# Fitting a minibinder to an arginine-lined site on an F420-dependent oxidoreductase

This site asks a binder to cover a nonpolar patch of valine, proline and phenylalanine while accommodating the arginines and lysines around it. Burying hydrocarbon is generally favorable, but stripping water from a charge is costly unless a partner takes its place. The target is a bacterial PPOX class F420-dependent oxidoreductase of the TIGR03668 family, and the binder is a 65-residue helical minibinder. All structures and binding outcomes here are computed predictions, not assay measurements.

Target sequence: MDRPEALRRLSEARVGRLASADAGGIPHVVPFVFAVDGETVYWAVDQKPKRSRELKRLSNIRENPNVELVVDHYEEDWDRVWWIRAGGPARILEDGEESERAGRLLQEKYRQYRADPPGGPVVAIEIARLSWWQAAG

Starting binder: MSDLESSSGMRAQHLAILDLLESIVRESDDPEIKGLLDEIKKIKETKFKSYDEVRDAIIDVIIKI

Predicted structure:
């Protein structure tokens, strides 16, 4: 696998794991969904007007912008397993052209967002580090 | 994927992510997130026709947390 292939597999993956941490370095890891445009990963905060609390991953990013994500493929044929890690600084986009473009990318990838667009900000992760591994096959 | 394998339930990886989502939801202080417990339970009890449908149902939960 090379960098273009890793970026393609990352962009095609539908579920990843997002790691964030607060200012004290206390980690938080959750499943998430995302879209990729170039070397930027976008995800949306589903903040409904009546929700009483900000999501932990969003509050973490406000305190510490450094995040990491992993996508992988596991199957019983271990010659076909692989993973991709991407990491870098996150930016919170409340509005604007980049936020609207990210929203369209998410709607193109996920029918759930076409049916019910997210109510919160978009987060943009710049891919400053990209690493991968695949079985030799 | 075969209809028999898909209709009998989920791969271990689907059950693992549902257990993780359940843990996240149970630990949350947000009543709206805690309300997702019923949705997760329904997914665990549903006989899906394909792995794509299982993944789609899981994504329905992920986007809300």
């Amino acid at each position: 696998m090379d960098r273009p292939e890793a970026l393609r597999r990352l962009s095609e993956a539908r579920v990843g794991r997002l790691a964030s941490a607060d200012a004290g370095g206390i980690p938080h890891v959750v499943p998430f969904v995302f879209a990729v445009d170039g070397e930027t990963v976008y995800w949306a905060v589903d903040q409904k007007p009546k929700r009483s609390r900000e999501l932990k991953r969003l509050s973490n990013i406000r305190e510490n912008p450094n995040v990491e994500l992993v996508v992988d493929h596991y199957e019983e044929d271990w010659d076909r397993v692989w993973w991709i890690r991407a990491g870098g600084p996150a930016r919170i986009l409340e509005d604007g052209e980049e936020s609207e473009r990210a929203g369209r990318l998410l709607q193109e990838k996920y029918r759930q967002y076409r049916a019910d667009p997210p109510g919160g900000p978009v987060v943009a992760i710049e891919i400053a580090r990209l690493s991968w591994w695949q079985a030799a096959g | 994927m075969s209809d028999l394998e898909s209709s009998s339930g989920m791969r271990a990886q689907h059950l693992a992510i549902l257990d993780l989502l359940e843990s996240i939801v149970r630990e949350s202080d947000d009543p709206e997130i805690k309300g997702l417990l019923d949705e997760i339970k329904k997914i665990k009890e549903t006989k899906f026709k394909s792995y794509d449908e299982v993944r789609d149902a899981i994504i329905d939960v992920i986007i809300k947390i």

In the starting model, binder helix 1 rests against target V30 and P31. Helix 3 covers target V15, P31, F32 and V33 and extends to R111, Q112 and Y113. Every substitution is in the binder, and each round begins from the best design so far, called the current lead.

## Round 1: I33T, D56Y, I62L

With I33T, D56Y and I62L, the design ranks far worse than the start, which remains the current lead. Binder D56 forms a salt bridge with target R111 that tyrosine cannot supply, and binder I62 packs against target V15, P31 and F32. The variant has no reliably modelled position on the target, so lost charge pairing and altered packing are only possible causes.

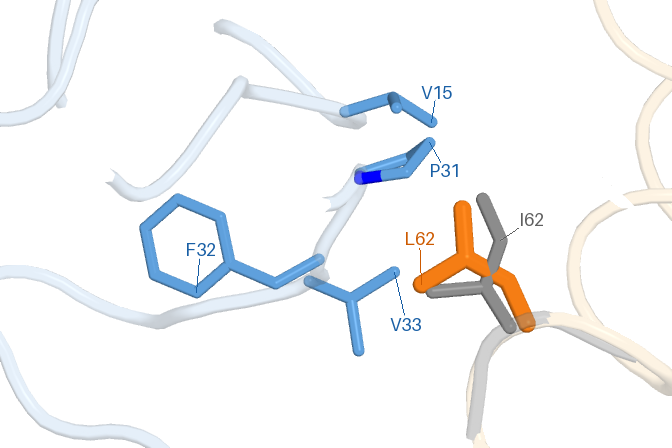
Binder I62L beside target V15, P31, F32 and V33, with the old side chain in gray, the new one in orange and target residues in blue. Only one of the repeated predictions is pictured each time, with dashes for its possible hydrogen bonds; the text goes by what most predictions agree on, which may be fewer bonds.

## Round 2: D30I, I59V, I63F

D30I, I59V and I63F sharply reduce predicted binding and are dropped. In the current lead, I59 lies among target V15, V33, Y110 and Q112, while binder I63 meets target Q112 and Y113. Valine may underfill the first space and phenylalanine may crowd the second, but the new complex is too uncertain to show either.

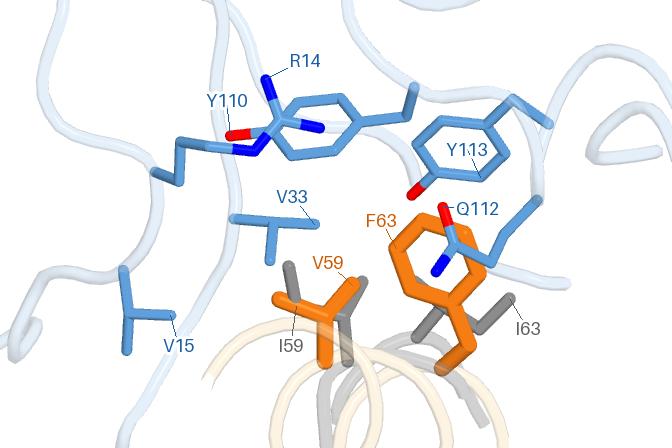
Binder I59V and I63F with target V15, V33, Y110, Q112 and Y113.

## Round 3: L21F, D30G, P31I, I33G

The combination of L21F, D30G, P31I and I33G ranks worse, so the current lead stands. Binder L21 rests on target P31, whereas the other positions make little or no contact. Adding glycines and removing a proline could loosen the start of helix 2, although no dependable structure separates that effect from the added bulk at 21.

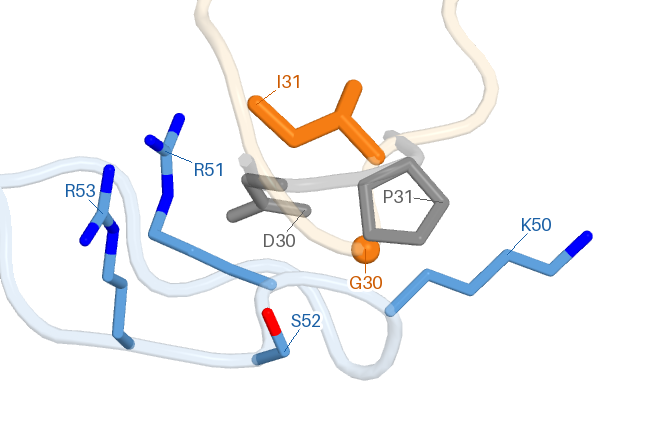
Binder D30G and P31I near target K50, R51, S52 and R53.

## Round 4: D29E, D30P, E32Q, I65Q

Predicted binding is essentially unchanged by D29E, D30P, E32Q and I65Q, and none is kept. Where binder D29 only grazes target R53, the longer E29 lies along target R51 to R53 and hydrogen bonds to S52 and R53. Binder Q65 adds hydrogen bonds to target P31 and R51, and binder Q32 retains the contact with target K50. The extra bonds bring no net gain, perhaps because they replace similar bonds to water.

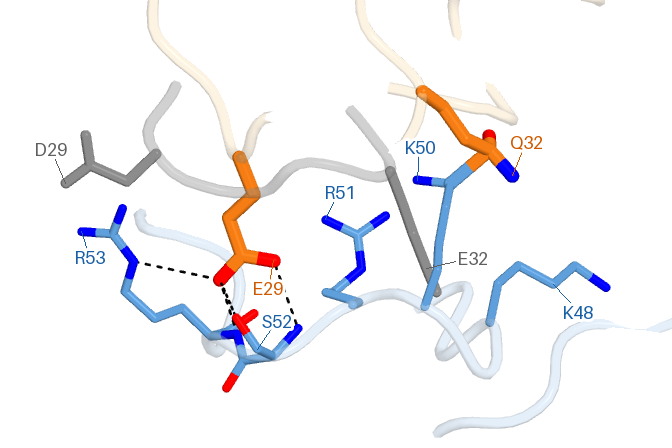
Binder D29E and E32Q with target K48, K50, R51, S52 and R53.

## Round 5: I59M, D60Q, I65M

A design carrying I59M, D60Q and I65M ranks far below the current lead and is discarded. Binder D60 pairs with target R111 and hydrogen bonds to Q112. Glutamine gives up the charge, while methionine at 59 replaces a compact branched group with a flexible chain. Either could matter, but the variant cannot be placed with confidence.

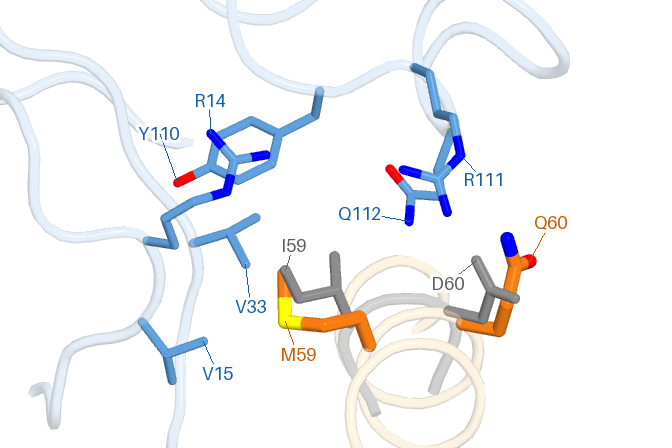
Binder I59M and D60Q beside target V15, V33, Y110, R111 and Q112.

## Round 6: D30H, E32W, I63A, I65S

Predicted binding falls steeply with D30H, E32W, I63A and I65S, leaving the current lead in place. The set removes acids near target K50 and R51, along with most of the side chain that meets target Q112 and Y113. No trustworthy complex emerges, so weaker charge attraction and lost packing remain inferences.

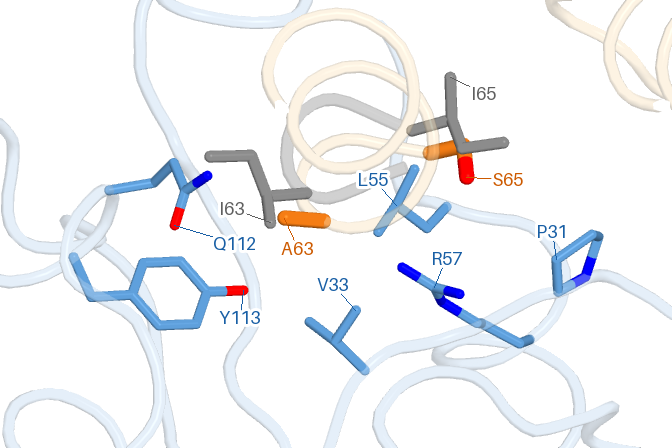
Binder I63A and I65S with target L55, R57, Q112 and Y113.

## Round 7: P31L, E32L, R55N, I63F

Together, P31L, E32L, R55N and I63F rank worse and are not adopted. Binder R55 sits close to target R14, and asparagine would remove that meeting of like charges. However, the set also takes an acid away from target K50 and puts a bulky ring at the position facing target Q112 and Y113. With the binding geometry unresolved, these effects cannot be separated.

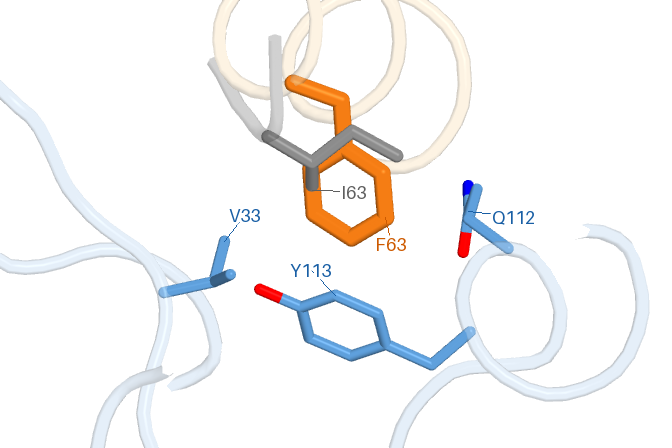
Binder I63F next to target V33, Q112 and Y113.

## Round 8: L20V, I24F, R55K

L20V, I24F and R55K reduce predicted binding, and the starting design is still the current lead. Binder L20 and I24 contact target P31 and V30, respectively, so shrinking one and enlarging the other may unsettle helix 1. Lysine keeps a positive charge at the position beside target R14. The model is too uncertain to say which matters.

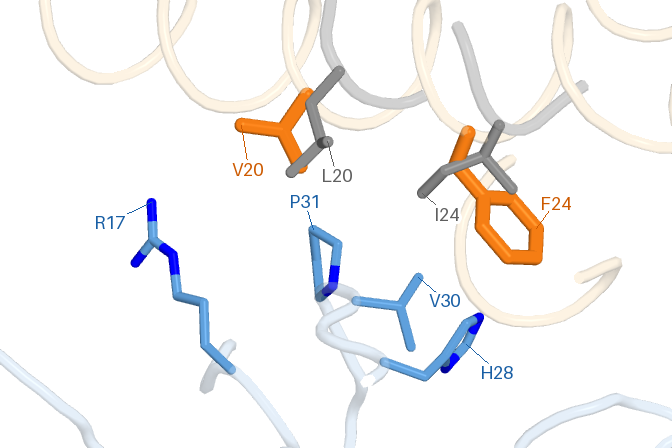
Binder I24F and L20V with target R17, H28, V30 and P31.

## Round 9: Q13H, L20M, I62L, I63M

The variant with Q13H, L20M, I62L and I63M ranks much worse and is set aside. Binder positions 20, 62 and 63, which cover target V15, P31, F32, Q112 and Y113 in the current lead, all stay nonpolar, yet no well-defined complex results. Shape may therefore matter: isoleucine branches at its beta carbon, next to the backbone, and leucine and methionine do not.

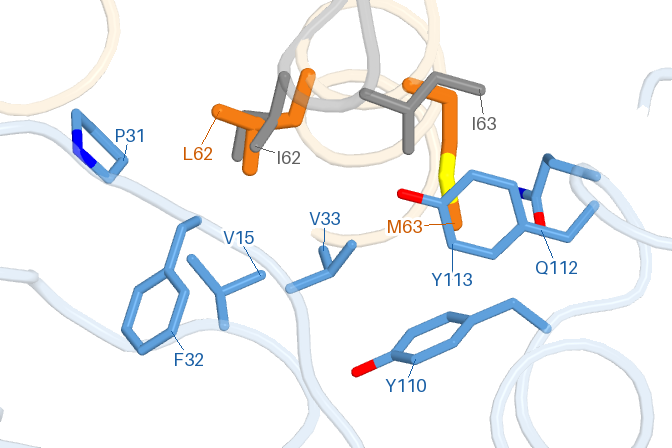
Binder I63M and I62L against target V15, P31, F32, Q112 and Y113.

## Round 10: D30T, I62F, I63Y, I65G

A large reduction in predicted binding follows D30T, I62F, I63Y and I65G, so the current lead holds. Aromatic rings replace both the isoleucine on target V15, P31 and F32 and its neighbor on target Q112 and Y113. They could keep helix 3 from seating closely, though there is no reliable structure to confirm crowding.

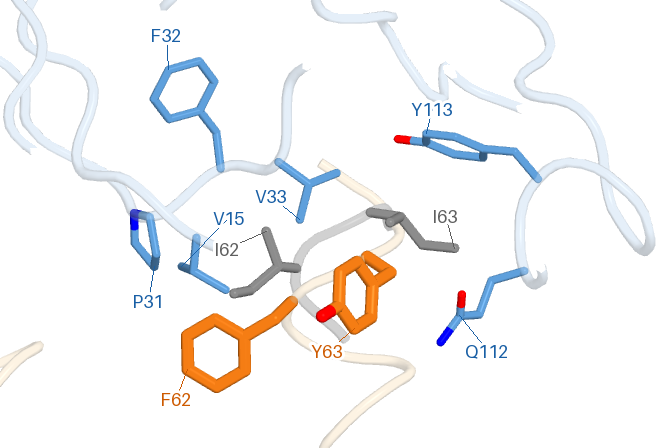
Binder I62F and I63Y with target V15, P31, F32, V33, Q112 and Y113.

## Round 11: S8P, M10Q, I33V, R55E

With S8P, M10Q, I33V and R55E, the design ranks better and becomes the current lead. Binder E55 still packs against target R14, but a salt bridge replaces the opposition of two positive charges. Binder P8 gains contact with target E76, while binder Q10 and V33 engage the target as little as their predecessors. Relief of repulsion at 55 is a plausible contributor, though it is not tested alone.

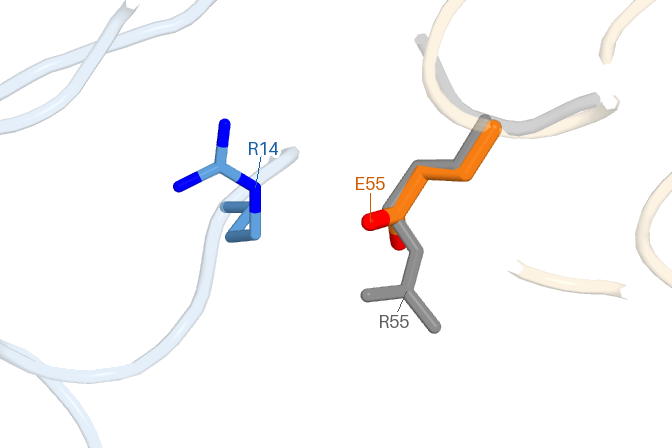
Binder R55E beside target R14.

## Round 12: S7N, P8S, V33I, I65V

S7N, P8S, V33I and I65V leave predicted binding about level, and the round 11 design is retained. Binder positions 7 and 8 loosen their contact with target E76, while binder V65 gains a backbone hydrogen bond to target R57. Reverting 8 and 33 at no net cost hints that the previous gain comes from 55 or 10, unless effects cancel here.

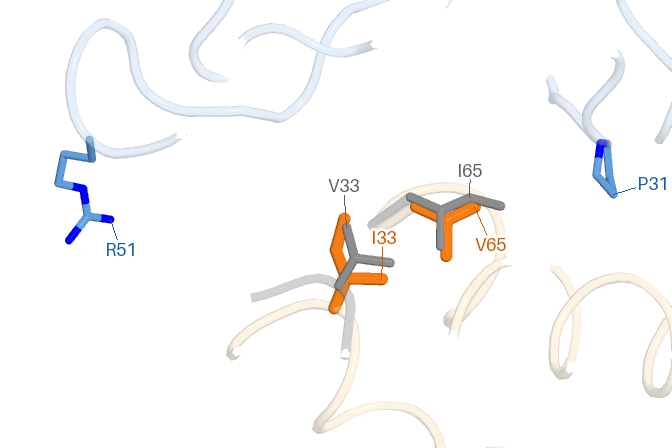
Binder I65V and V33I with target P31 and R51.

## Round 13: I17S, D30G, D56E, I59L

Introducing I17S, D30G, D56E and I59L greatly reduces predicted binding, and the set is dropped. In the current lead, D30 forms a salt bridge with target R51, which glycine cannot make. D56E keeps the charge that pairs with target R111 but lengthens its reach, and I59L moves the branch that fits among target R14, V15, V33, Y110 and Q112. These mild changes may upset a close fit, although the variant's placement is unresolved.

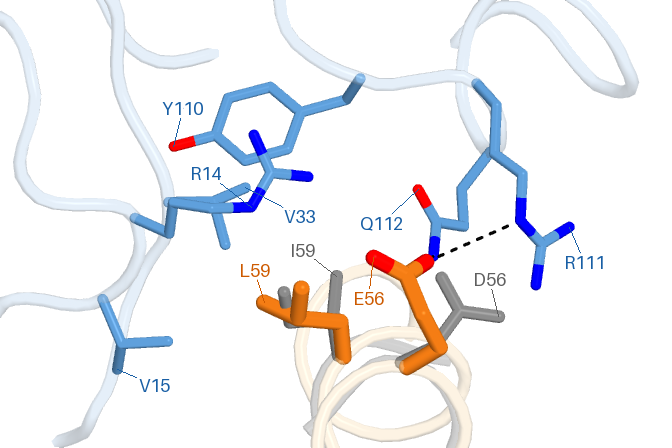
Binder I59L and D56E among target R14, V15, V33, Y110, R111 and Q112.

## Round 14: S7K, I59M, K64S

The design ranks far worse with S7K, I59M and K64S, so none carries forward. Binder S7 only brushes target E76, and binder K64 contacts target R51 through a backbone hydrogen bond. Suspicion falls on the well-packed I59, whose replacement by methionine also features in round 5, but neither round isolates it or gives a dependable complex.

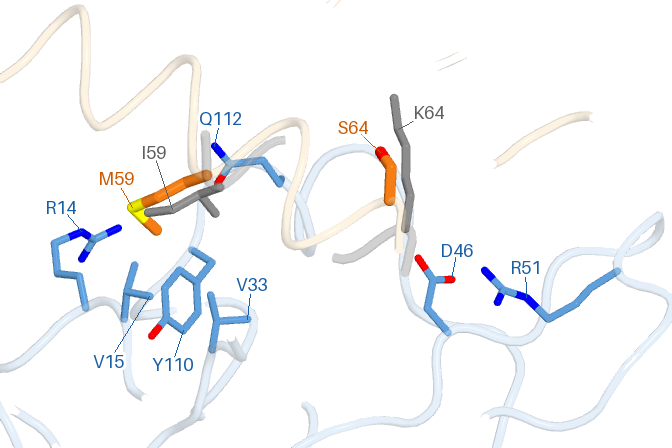
Binder I59M and K64S with target V15, V33, D46, R51, Y110 and Q112.

## Round 15: S7F, L21D, D56S, I65H

Predicted binding is much reduced by S7F, L21D, D56S and I65H, and the current lead stays. Serine cannot maintain the salt bridge from binder D56 to target R111. Aspartate at 21 would set a charge against the nonpolar ring of target P31, where leucine sits. Both are plausible penalties, inferred without a reliable model of the variant.

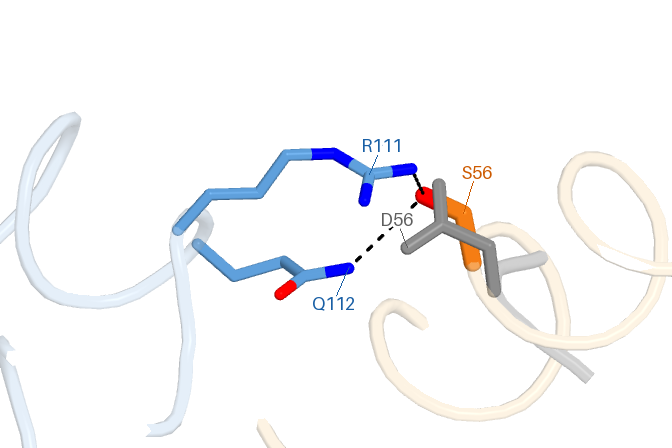
Binder D56S next to target R111 and Q112.

## Round 16: V25A, E55Q, I63V

V25A, E55Q and I63V improve predicted binding, and this design takes over as the current lead. The smaller V63 keeps the binder's contact with target Q112 and Y113, and binder I62 now also reaches target V33, perhaps because helix 3 settles closer. Binder position 25 makes no lasting contact before or after.

Binder Q55 loses the salt bridge to target R14 but still packs against it. This suggests that avoiding a positive charge here matters more than supplying a negative one.

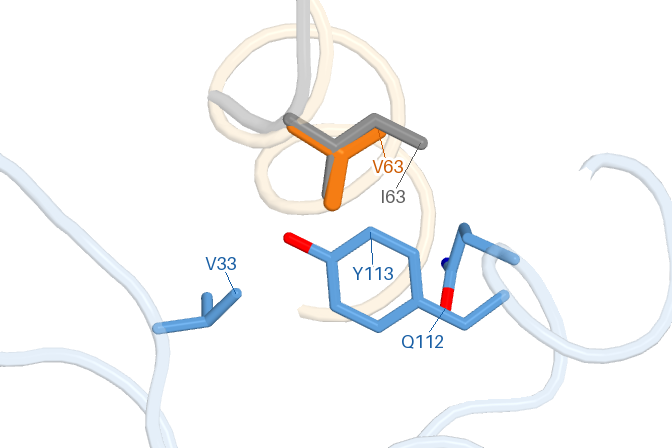
Binder I63V with target V33, Q112 and Y113.

## Round 17: L20E, S23D, I65V

Adding L20E, S23D and I65V gives a design that ranks better and is carried forward. Binder E20 keeps leucine's contact with target P31 and adds a salt bridge to target R17. Glutamate can serve both roles, with methylene groups for packing and a terminal carboxylate for pairing. Binder Q55 also gains contact with target V15.

Binder D23 has no stable partner, and V65 preserves an existing backbone hydrogen bond to target R57. L20E is thus the likeliest contributor, though it is not isolated.

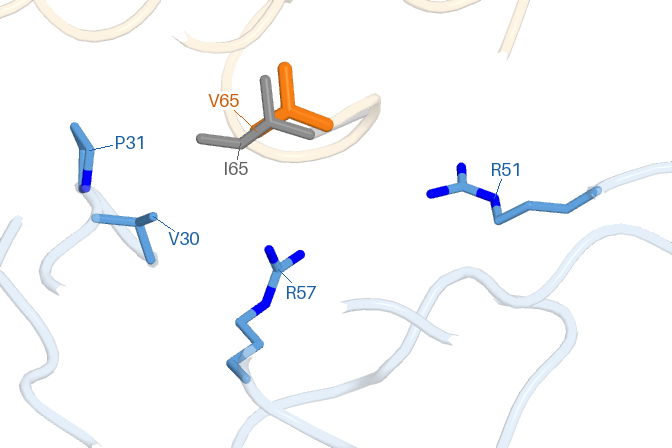
Binder I65V with target V30, P31, R51 and R57.

## Round 18: P8T, I17E, D29S, I59N

With P8T, I17E, D29S and I59N, the design ranks far worse than the current lead and is discarded. Polar groups replace binder I17, which rests on target P31, and binder I59, which nestles against target V15, V33 and Y110. Serine also forfeits the salt bridge from binder D29 to target R53. Any of these could contribute, and the complex is too poorly defined to choose among them.

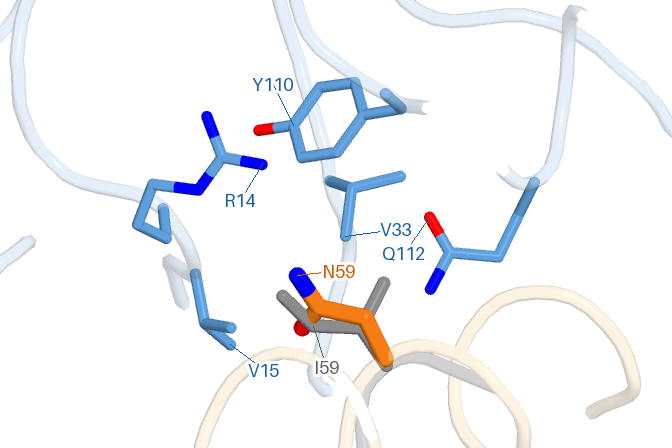
Binder I59N among target R14, V15, V33, Y110 and Q112.

## The resulting design

The round 17 design is the best overall and ranks far better than the start, with a confidently predicted interface. It carries S8P, M10Q, L20E, S23D, V25A, I33V, R55Q, I63V and I65V.

Final binder: MSDLESSPGQRAQHLAILDELEDIARESDDPEVKGLLDEIKKIKETKFKSYDEVQDAIIDVIVKV

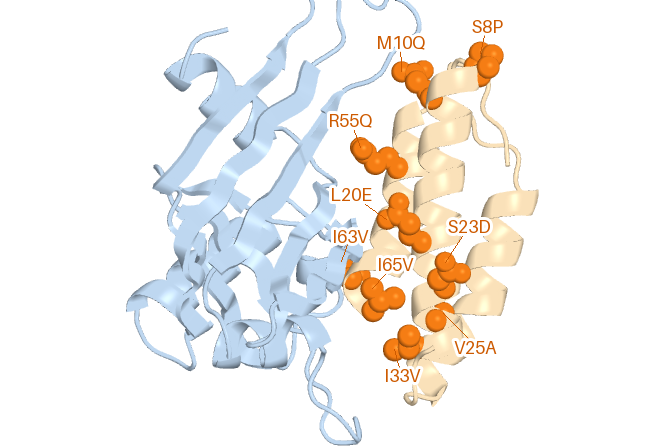
The whole final complex, with the target in pale blue, the binder in pale orange and side chains that differ from the start as orange spheres.

## What this target wants from a binder

The predictions favor compact, beta-branched side chains on helix 3. Binder I59 fits among target R14, V15, V33, Y110 and Q112, binder I62 covers target V15 and P31 to V33, and binder V63 meets target Q112 and Y113. On helix 1, binder I17, L21 and I24 extend the nonpolar surface over target V30 and P31.

Around this core, the models favor acids that reach specific basic residues. Binder D56 and D60 pair with target R111 and hydrogen bond to Q112. Binder E20, D29, D30 and E32 pair with target R17, R53, R51 and K48, respectively. Beside target R14, the better-ranked designs have glutamine or glutamate at binder position 55.

The predictions argue against a positive charge at 55, aromatic rings at 62 or 63, polar groups at 17 or 21, and replacing binder D56, I59 or I62 even with close chemical relatives. Because every round changes several residues, these preferences are inferred from combinations and are best supported where the pattern recurs, as it does at 56, 59 and 62.